Interviewer: The target is a cyclophilin-like domain-containing protein from Bacillota, possibly a single domain of it.

Target sequence: MENNMDESMPEESAAIRMTIENIPVRITWEDNESVTALRELARKEPIQIHMSMYGGFEQVGPIGTSLPRDDAETTTSAGDIVLYSGNQLVVFYGSNSWAYTRLGRITDKTKEDLSELLGNGDVTITIQTD

Starting minibinder: QNMTLEEKHERFKELFNKLGKGTITEEELDEFGELIEILEERYEEDPEALLALDRLFPYIIEQAKRYYEAAKKALQ

A model of the two together, with the target as the first chain:
Amino acid sequence: MENNMDESMPEESAAIRMTIENIPVRITWEDNESVTALRELARKEPIQIHMSMYGGFEQVGPIGTSLPRDDAETTTSAGDIVLYSGNQLVVFYGSNSWAYTRLGRITDKTKEDLSELLGNGDVTITIQTD
Amino acid sequence: QNMTLEEKHERFKELFNKLGKGTITEEELDEFGELIEILEERYEEDPEALLALDRLFPYIIEQAKRYYEAAKKALQ
């Protein structure tokens, strides 16, 4: 006997997926206007971002447009995903303190995993919806 | 041989990443400090030259200065 899986389609069925190079990561996304706008952008077509590795703690790259922002002084840690200046995706494998808008946090990787994924050269990140 | 601005910027990024990884040598740290001064001076004189290489330069250079100063203090 098979369960009926016809459930209402909440917003998470159009959930945002991220891959670093070709490695998918699990993210808890913020519930804010910036993430809503990111989702709509990714729904139209996948976003591919060629990141730059800086400082041994972050990868930074252009989303290709400006999103709504609500910047606050933020101390980040490994796994944090933020928006800088409305138009830059920032993914952390270390810590920094600066004015950012939070987007989410990677939850299925250790700090060591993140250092291996993000700390050995510039990466390409793909953002898309299901 | 004199490095171009692009080469200085690339070396700066390389050294910043070594600093964050903890693999920078003391000699390289001094070189990093010198590059920070050179690149800031060039940015002050001609911001568009650095921005053409790196739209993020104002963001990155301020972070680099903070980490450089912290590293120099740790050696004292």

Designer: All structures and outcomes here are computed rather than measured, with each effect judged from a predicted interface.

Interviewer: The first step puts glutamine in place of the binder's Asn17 and histidine in place of its Tyr59. What happens?

Designer: Asn17, in helix 1, hydrogen-bonds to the backbone of target Met53, Gly55 and Gly56. Tyr59, in helix 4, hydrogen-bonds to target Glu58 and Tyr100 and rests against Tyr84 and Trp98. The pair is predicted to be very damaging. The binder can no longer be placed reliably, and neither replacement can be blamed alone.

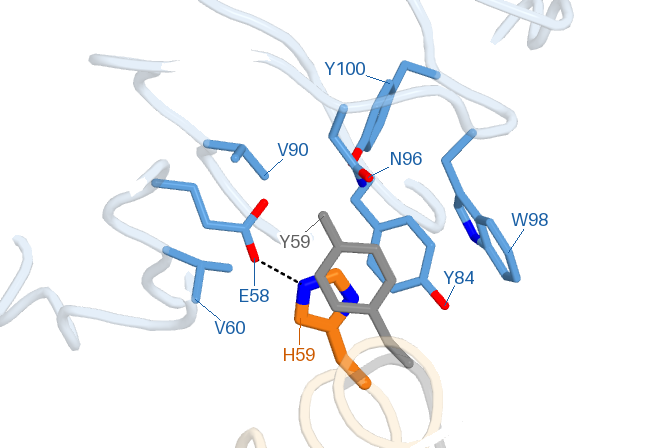
Histidine (orange) in place of binder Tyr59 (gray), with target residues including Glu58, Trp98 and Tyr100 in blue. These views use one predicted model apiece and draw its polar contacts as dashes; the text counts only contacts that most of the models share.

Interviewer: What about just isoleucine in place of Tyr59?

Designer: That removes the same ring from beside target Glu58 and Tyr100. Predicted binding is far weaker, with no dependable bound arrangement. The site probably needs tyrosine's combination of a broad ring and a hydroxyl, which neither isoleucine nor histidine offers.

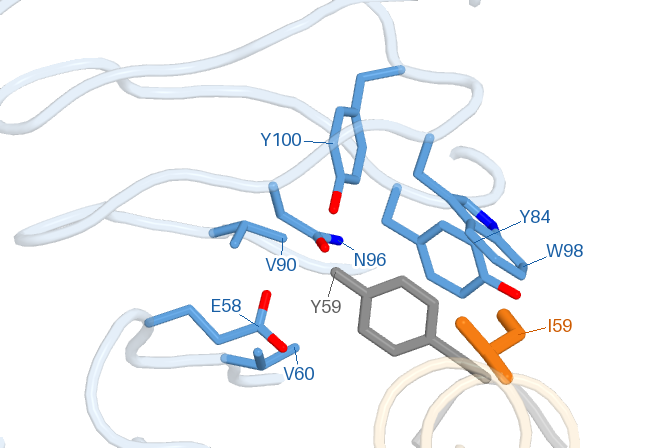
Isoleucine in place of binder Tyr59, overlaid on the earlier design's pose, with target Glu58, Tyr84 and Tyr100.

Interviewer: And alanine in place of Gly20, in helix 1?

Designer: The glycine only grazes target Gly55 and Gly56. Predicted affinity falls sharply. Alanine also brushes target Phe57, while binder Asn17 and Lys21 lose their hydrogen bonds to the backbone of target Gly55 and Gly119, respectively. Even a methyl group may keep the helix from seating closely.

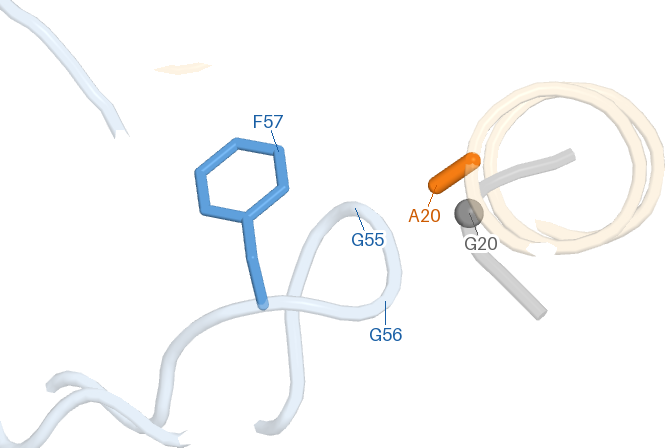
Alanine in place of binder Gly20, with target Gly55, Gly56 and Phe57.

Interviewer: How does isoleucine in place of Phe16 fare?

Designer: This helix 1 ring lies against target Gly55 and Phe57. The replacement is predicted to be very harmful, and leaves the binder's position uncertain. A branched side chain probably cannot cover the exposed glycine backbone as a flat ring does.

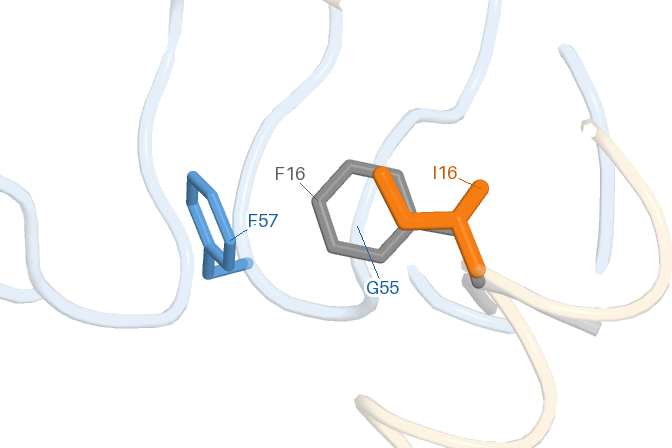
Isoleucine in place of binder Phe16, with target Gly55 and Phe57.

Interviewer: Next is threonine in place of Asn17.

Designer: Besides its backbone hydrogen bonds, the asparagine leans on target Met53 and Tyr54. Predicted binding is weaker, so the start remains the best design so far. Threonine only skims target Met53, Gly55 and Gly56, presumably lacking the reach of an amide that both donates and accepts hydrogen bonds.

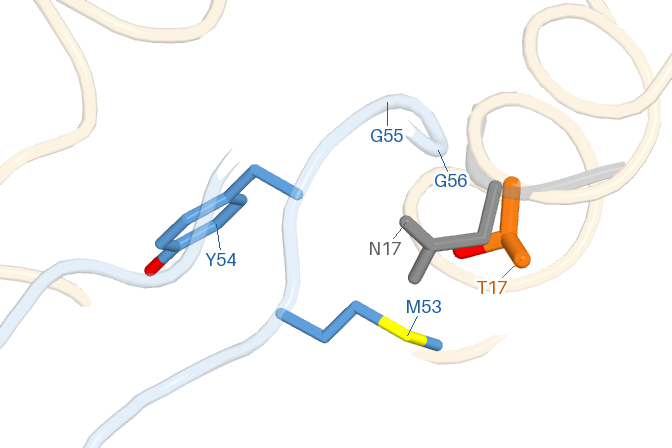
Threonine in place of binder Asn17, with target Met53 through Gly56.

Interviewer: What does tyrosine in place of Arg66 do?

Designer: The arginine, in helix 4, rests on target Trp98. The replacement is predicted to be tolerated, without gain, and is not kept. Tyrosine finds no lasting contact, suggesting that the arginine's packing matters little.

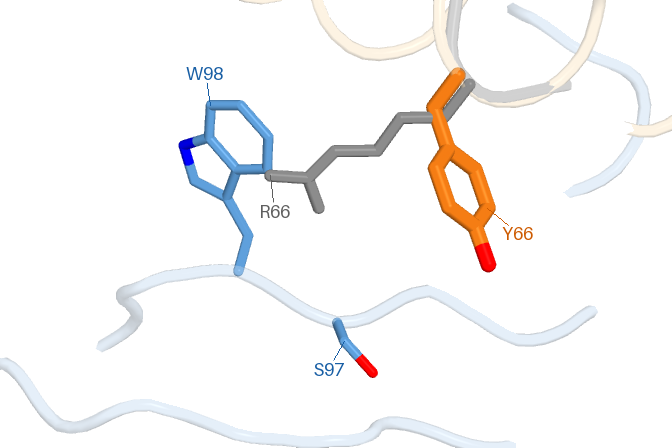
Tyrosine in place of binder Arg66, with target Ser97 and Trp98.

Interviewer: And threonine in place of Asp54, in a binder loop?

Designer: The aspartate hydrogen-bonds to target Tyr54. Predicted affinity rises greatly, making this the best design so far. Threonine hardly meets that tyrosine, which gains a hydrogen bond from binder His9 and loses contact with binder Leu56. Binder Lys13 adds packing against target Met53 and a salt bridge to target Asp122. The benefit may be indirect, with removal of the carboxylate letting helix 1 settle more closely.

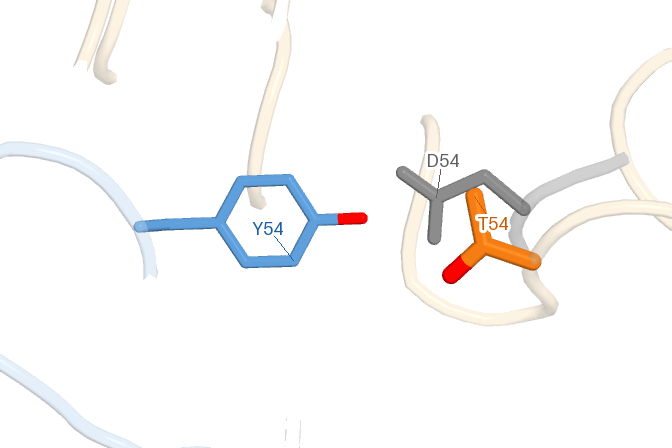
Threonine in place of binder Asp54, with target Tyr54.

Interviewer: With Thr54 carried forward, what about lysine in place of Arg66?

Designer: In this design the arginine hydrogen-bonds to target Asn96 and the backbone of Ser97. Predicted binding is essentially unchanged, so arginine stays. Lysine, also long and positively charged, makes the same bonds.

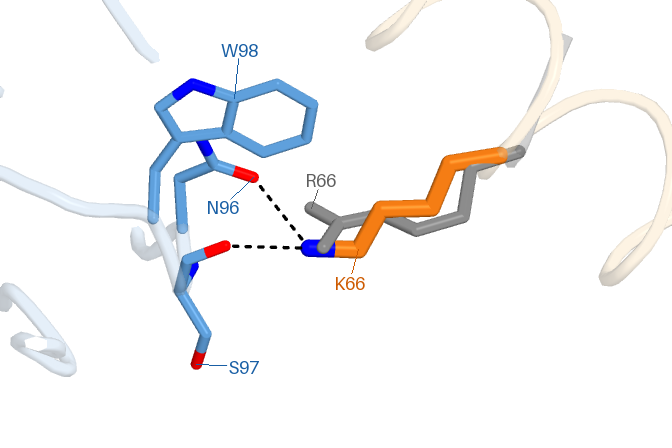
Lysine in place of binder Arg66, with target Asn96, Ser97 and Trp98.

Interviewer: What follows from valine in place of Asn17?

Designer: The asparagine still holds the target backbone at Met53, Gly55 and Gly56. This step is predicted to be highly damaging. Valine retains only packing against target Met53, a contact that binder Lys13 loses. The likely cause is that valine's side chain cannot form hydrogen bonds.

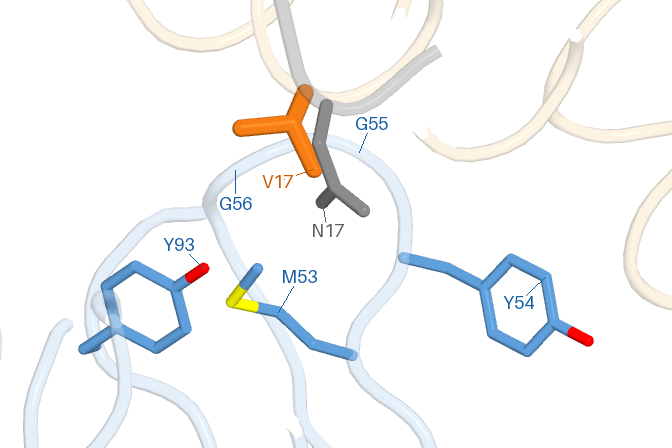
Valine in place of binder Asn17, with target Met53 through Gly56 and Tyr93.

Interviewer: And aspartate in place of Glu62, in helix 4?

Designer: The glutamate just brushes target Trp98. Shortening it is predicted to be harmless but no help, and glutamate stays. Aspartate sits against that tryptophan and preserves the charge, so the extra packing seems to count for little.

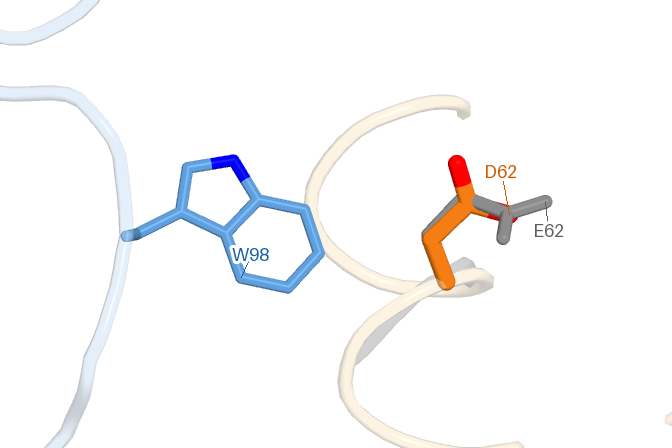
Aspartate in place of binder Glu62, with target Trp98.

Interviewer: How about tryptophan in place of Phe16?

Designer: The phenylalanine now covers target Tyr54, Gly55 and Phe57. Predicted affinity falls steeply. Tryptophan touches the same residues, but binder Asn17 loses its hydrogen bond to target Met53 and its packing against Tyr54, and binder Lys13 leaves target Met53. The larger ring probably displaces its neighbours, so shape appears to matter as well as aromatic character.

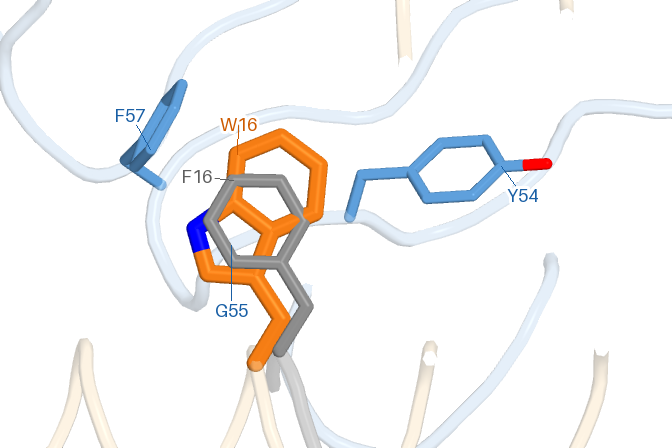
Tryptophan in place of binder Phe16, with target Tyr54, Gly55 and Phe57.

Interviewer: The next step puts asparagine in place of Gln63.

Designer: Here the glutamine, in helix 4, hydrogen-bonds to target Asn96 and lies against Trp98. The replacement is predicted to be advantageous and joins Thr54 in the best design so far. The shorter amide has the same partners, so the contacts do not explain the gain.

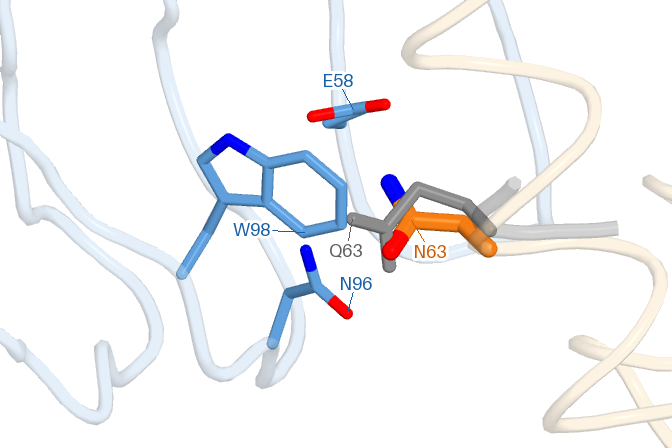
Asparagine in place of binder Gln63, with target Glu58, Asn96 and Trp98.

Interviewer: On that background, what does threonine in place of Asn17 do?

Designer: The asparagine has its usual bonds to the backbone of target Met53, Gly55 and Gly56. Predicted binding is much weaker, a larger loss than before. Threonine merely rests against target Met53. Binder Lys21 bonds to the backbone of target Gly119, and binder Arg66 shifts from target Asn96 to Trp98, but neither seems to make up for the missing amide.

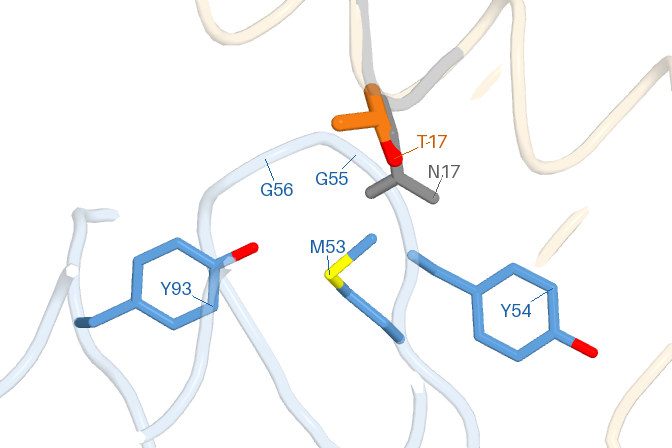
Threonine in place of binder Asn17, with target Met53 through Gly56 and Tyr93.

Interviewer: What about glutamine in place of Phe16, together with asparagine in place of Gly20?

Designer: The ring covers target Tyr54, Gly55 and Phe57, while the glycine grazes Gly55 and Gly56. Together the replacements are predicted to be severely harmful. Glutamine touches only target Gly55, and the new asparagine bonds to that residue's backbone and meets Phe57. Binder Thr54 gains a bond to target Tyr54, but binder Asn17 loses its bonds to target Met53 and Gly55. The lost ring, crowding at position 20, or both could be responsible.

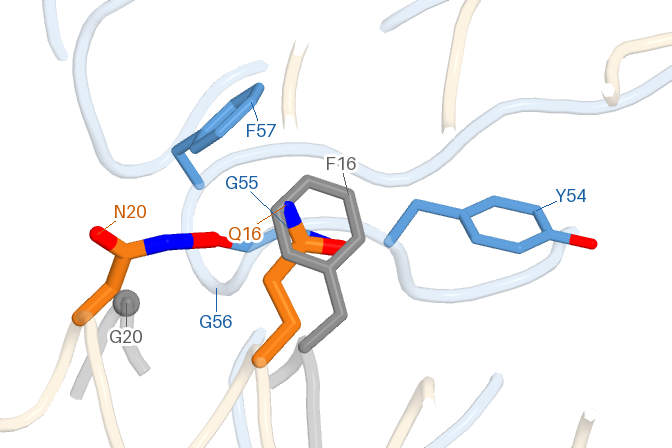
Glutamine and asparagine in place of binder Phe16 and Gly20, with target Tyr54 through Phe57.

Interviewer: And histidine in place of Asn17, with threonine in place of Gly20?

Designer: Both original residues face target Gly55 and Gly56, the asparagine through hydrogen bonds. Predicted affinity falls a long way. Histidine only leans on target Gly56, while threonine bonds to the Gly55 backbone and touches Phe57. Other contacts rearrange, with binder Phe12 reaching target Tyr54 and binder Leu56 leaving target Tyr84. The new contacts apparently cannot replace the asparagine's network, though the two replacements' effects cannot be separated.

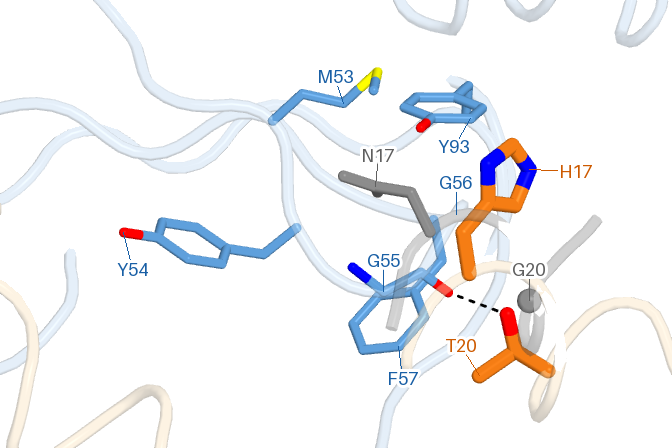
Histidine and threonine in place of binder Asn17 and Gly20, with target Met53 through Phe57 and Tyr93.

Interviewer: What happens with leucine in place of Phe32 and alanine in place of Leu56?

Designer: Phe32, in helix 2, has no consistent target contact, while Leu56, in a loop, sits against target Val60, Tyr84 and Gln88. The pair is predicted to be helpful, and both enter the best design so far. Leu32 likewise has no steady partner, and Ala56 keeps target Tyr84 and Gln88. Binder Phe12 gains packing against target Tyr54, while binder Tyr67 loses its bond to the backbone of target Ser95. Smaller side chains may let the binder reseat, but neither earns the credit alone.

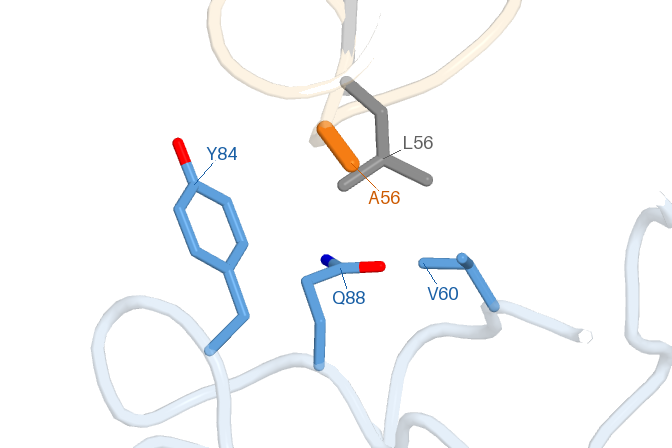
Alanine in place of binder Leu56, with target Val60, Tyr84 and Gln88.

Interviewer: How does tryptophan in place of His9 fare?

Designer: This helix 1 histidine hydrogen-bonds to target Tyr54. Predicted affinity holds about level, and histidine stays. Tryptophan lies against that tyrosine instead, while binder Phe12 loses contact with it and binder Lys13 leaves target Met53. The gains and losses may cancel.

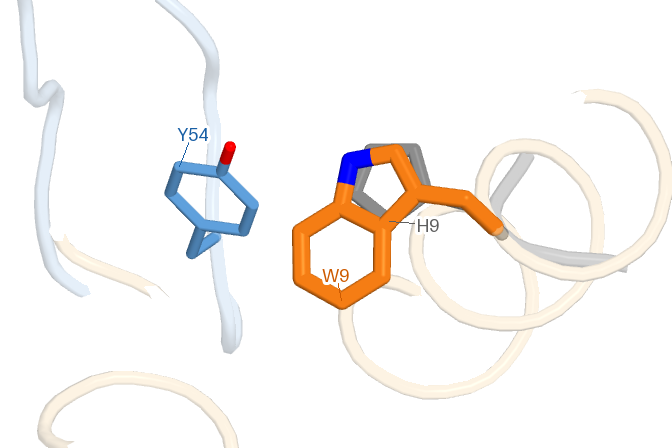
Tryptophan in place of binder His9, with target Tyr54.

Interviewer: And serine in place of Arg55, with threonine in place of Arg66?

Designer: Arg55, in a loop, skims target Gln88, and Arg66 hydrogen-bonds to target Asn96. The combination is predicted to be tolerated, with no advantage, and is not kept. Serine bonds to target Gln88, threonine has no regular partner, and binder Asn63 gains packing against target Trp98. One polar contact may simply offset another.

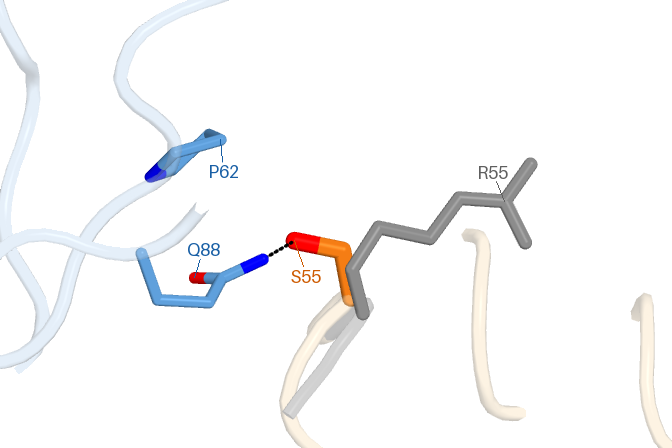
Serine in place of binder Arg55, with target Pro62 and Gln88.

Interviewer: Which design is best overall?

Designer: The one with leucine in place of Phe32, threonine in place of Asp54, alanine in place of Leu56 and asparagine in place of Gln63. Its predicted binding is far stronger than the start's, and its interface is modelled with confidence.

Its sequence: QNMTLEEKHERFKELFNKLGKGTITEEELDELGELIEILEERYEEDPEALLALTRAFPYIIENAKRYYEAAKKALQ

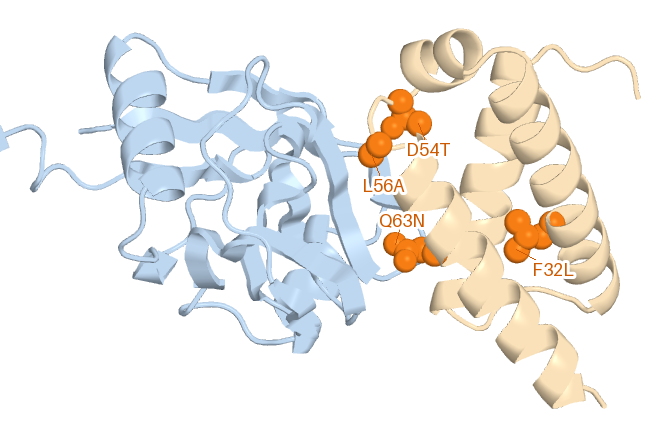
The whole final complex, with the target pale blue, the binder pale orange and side chains that differ from the start as orange spheres.

Interviewer: So what does this target want from a binder?

Designer: The predictions favor a close fit between helix 1 and the target stretch from Met53 to Phe57. On the binder, that means phenylalanine at 16 for flat packing, asparagine at 17 for backbone hydrogen bonds, and glycine at 20, probably for clearance. Binder His9, Phe12, Lys13 and Ile60 gather around target Tyr54, and the lysine also pairs with target Asp122.

In helix 4, they favor tyrosine at 59, bonding to target Glu58 and Tyr100, and asparagine over glutamine at 63, facing target Asn96. In the binder's loop, threonine is preferred to aspartate at 54, while alanine at 56 has support only alongside leucine at 32. Binder positions 9, 55, 62 and 66 accept the replacements tried.

The predictions argue against adding a side chain at 20, putting isoleucine or a bulkier ring at 16, and giving up the binder's Asn17 or Tyr59.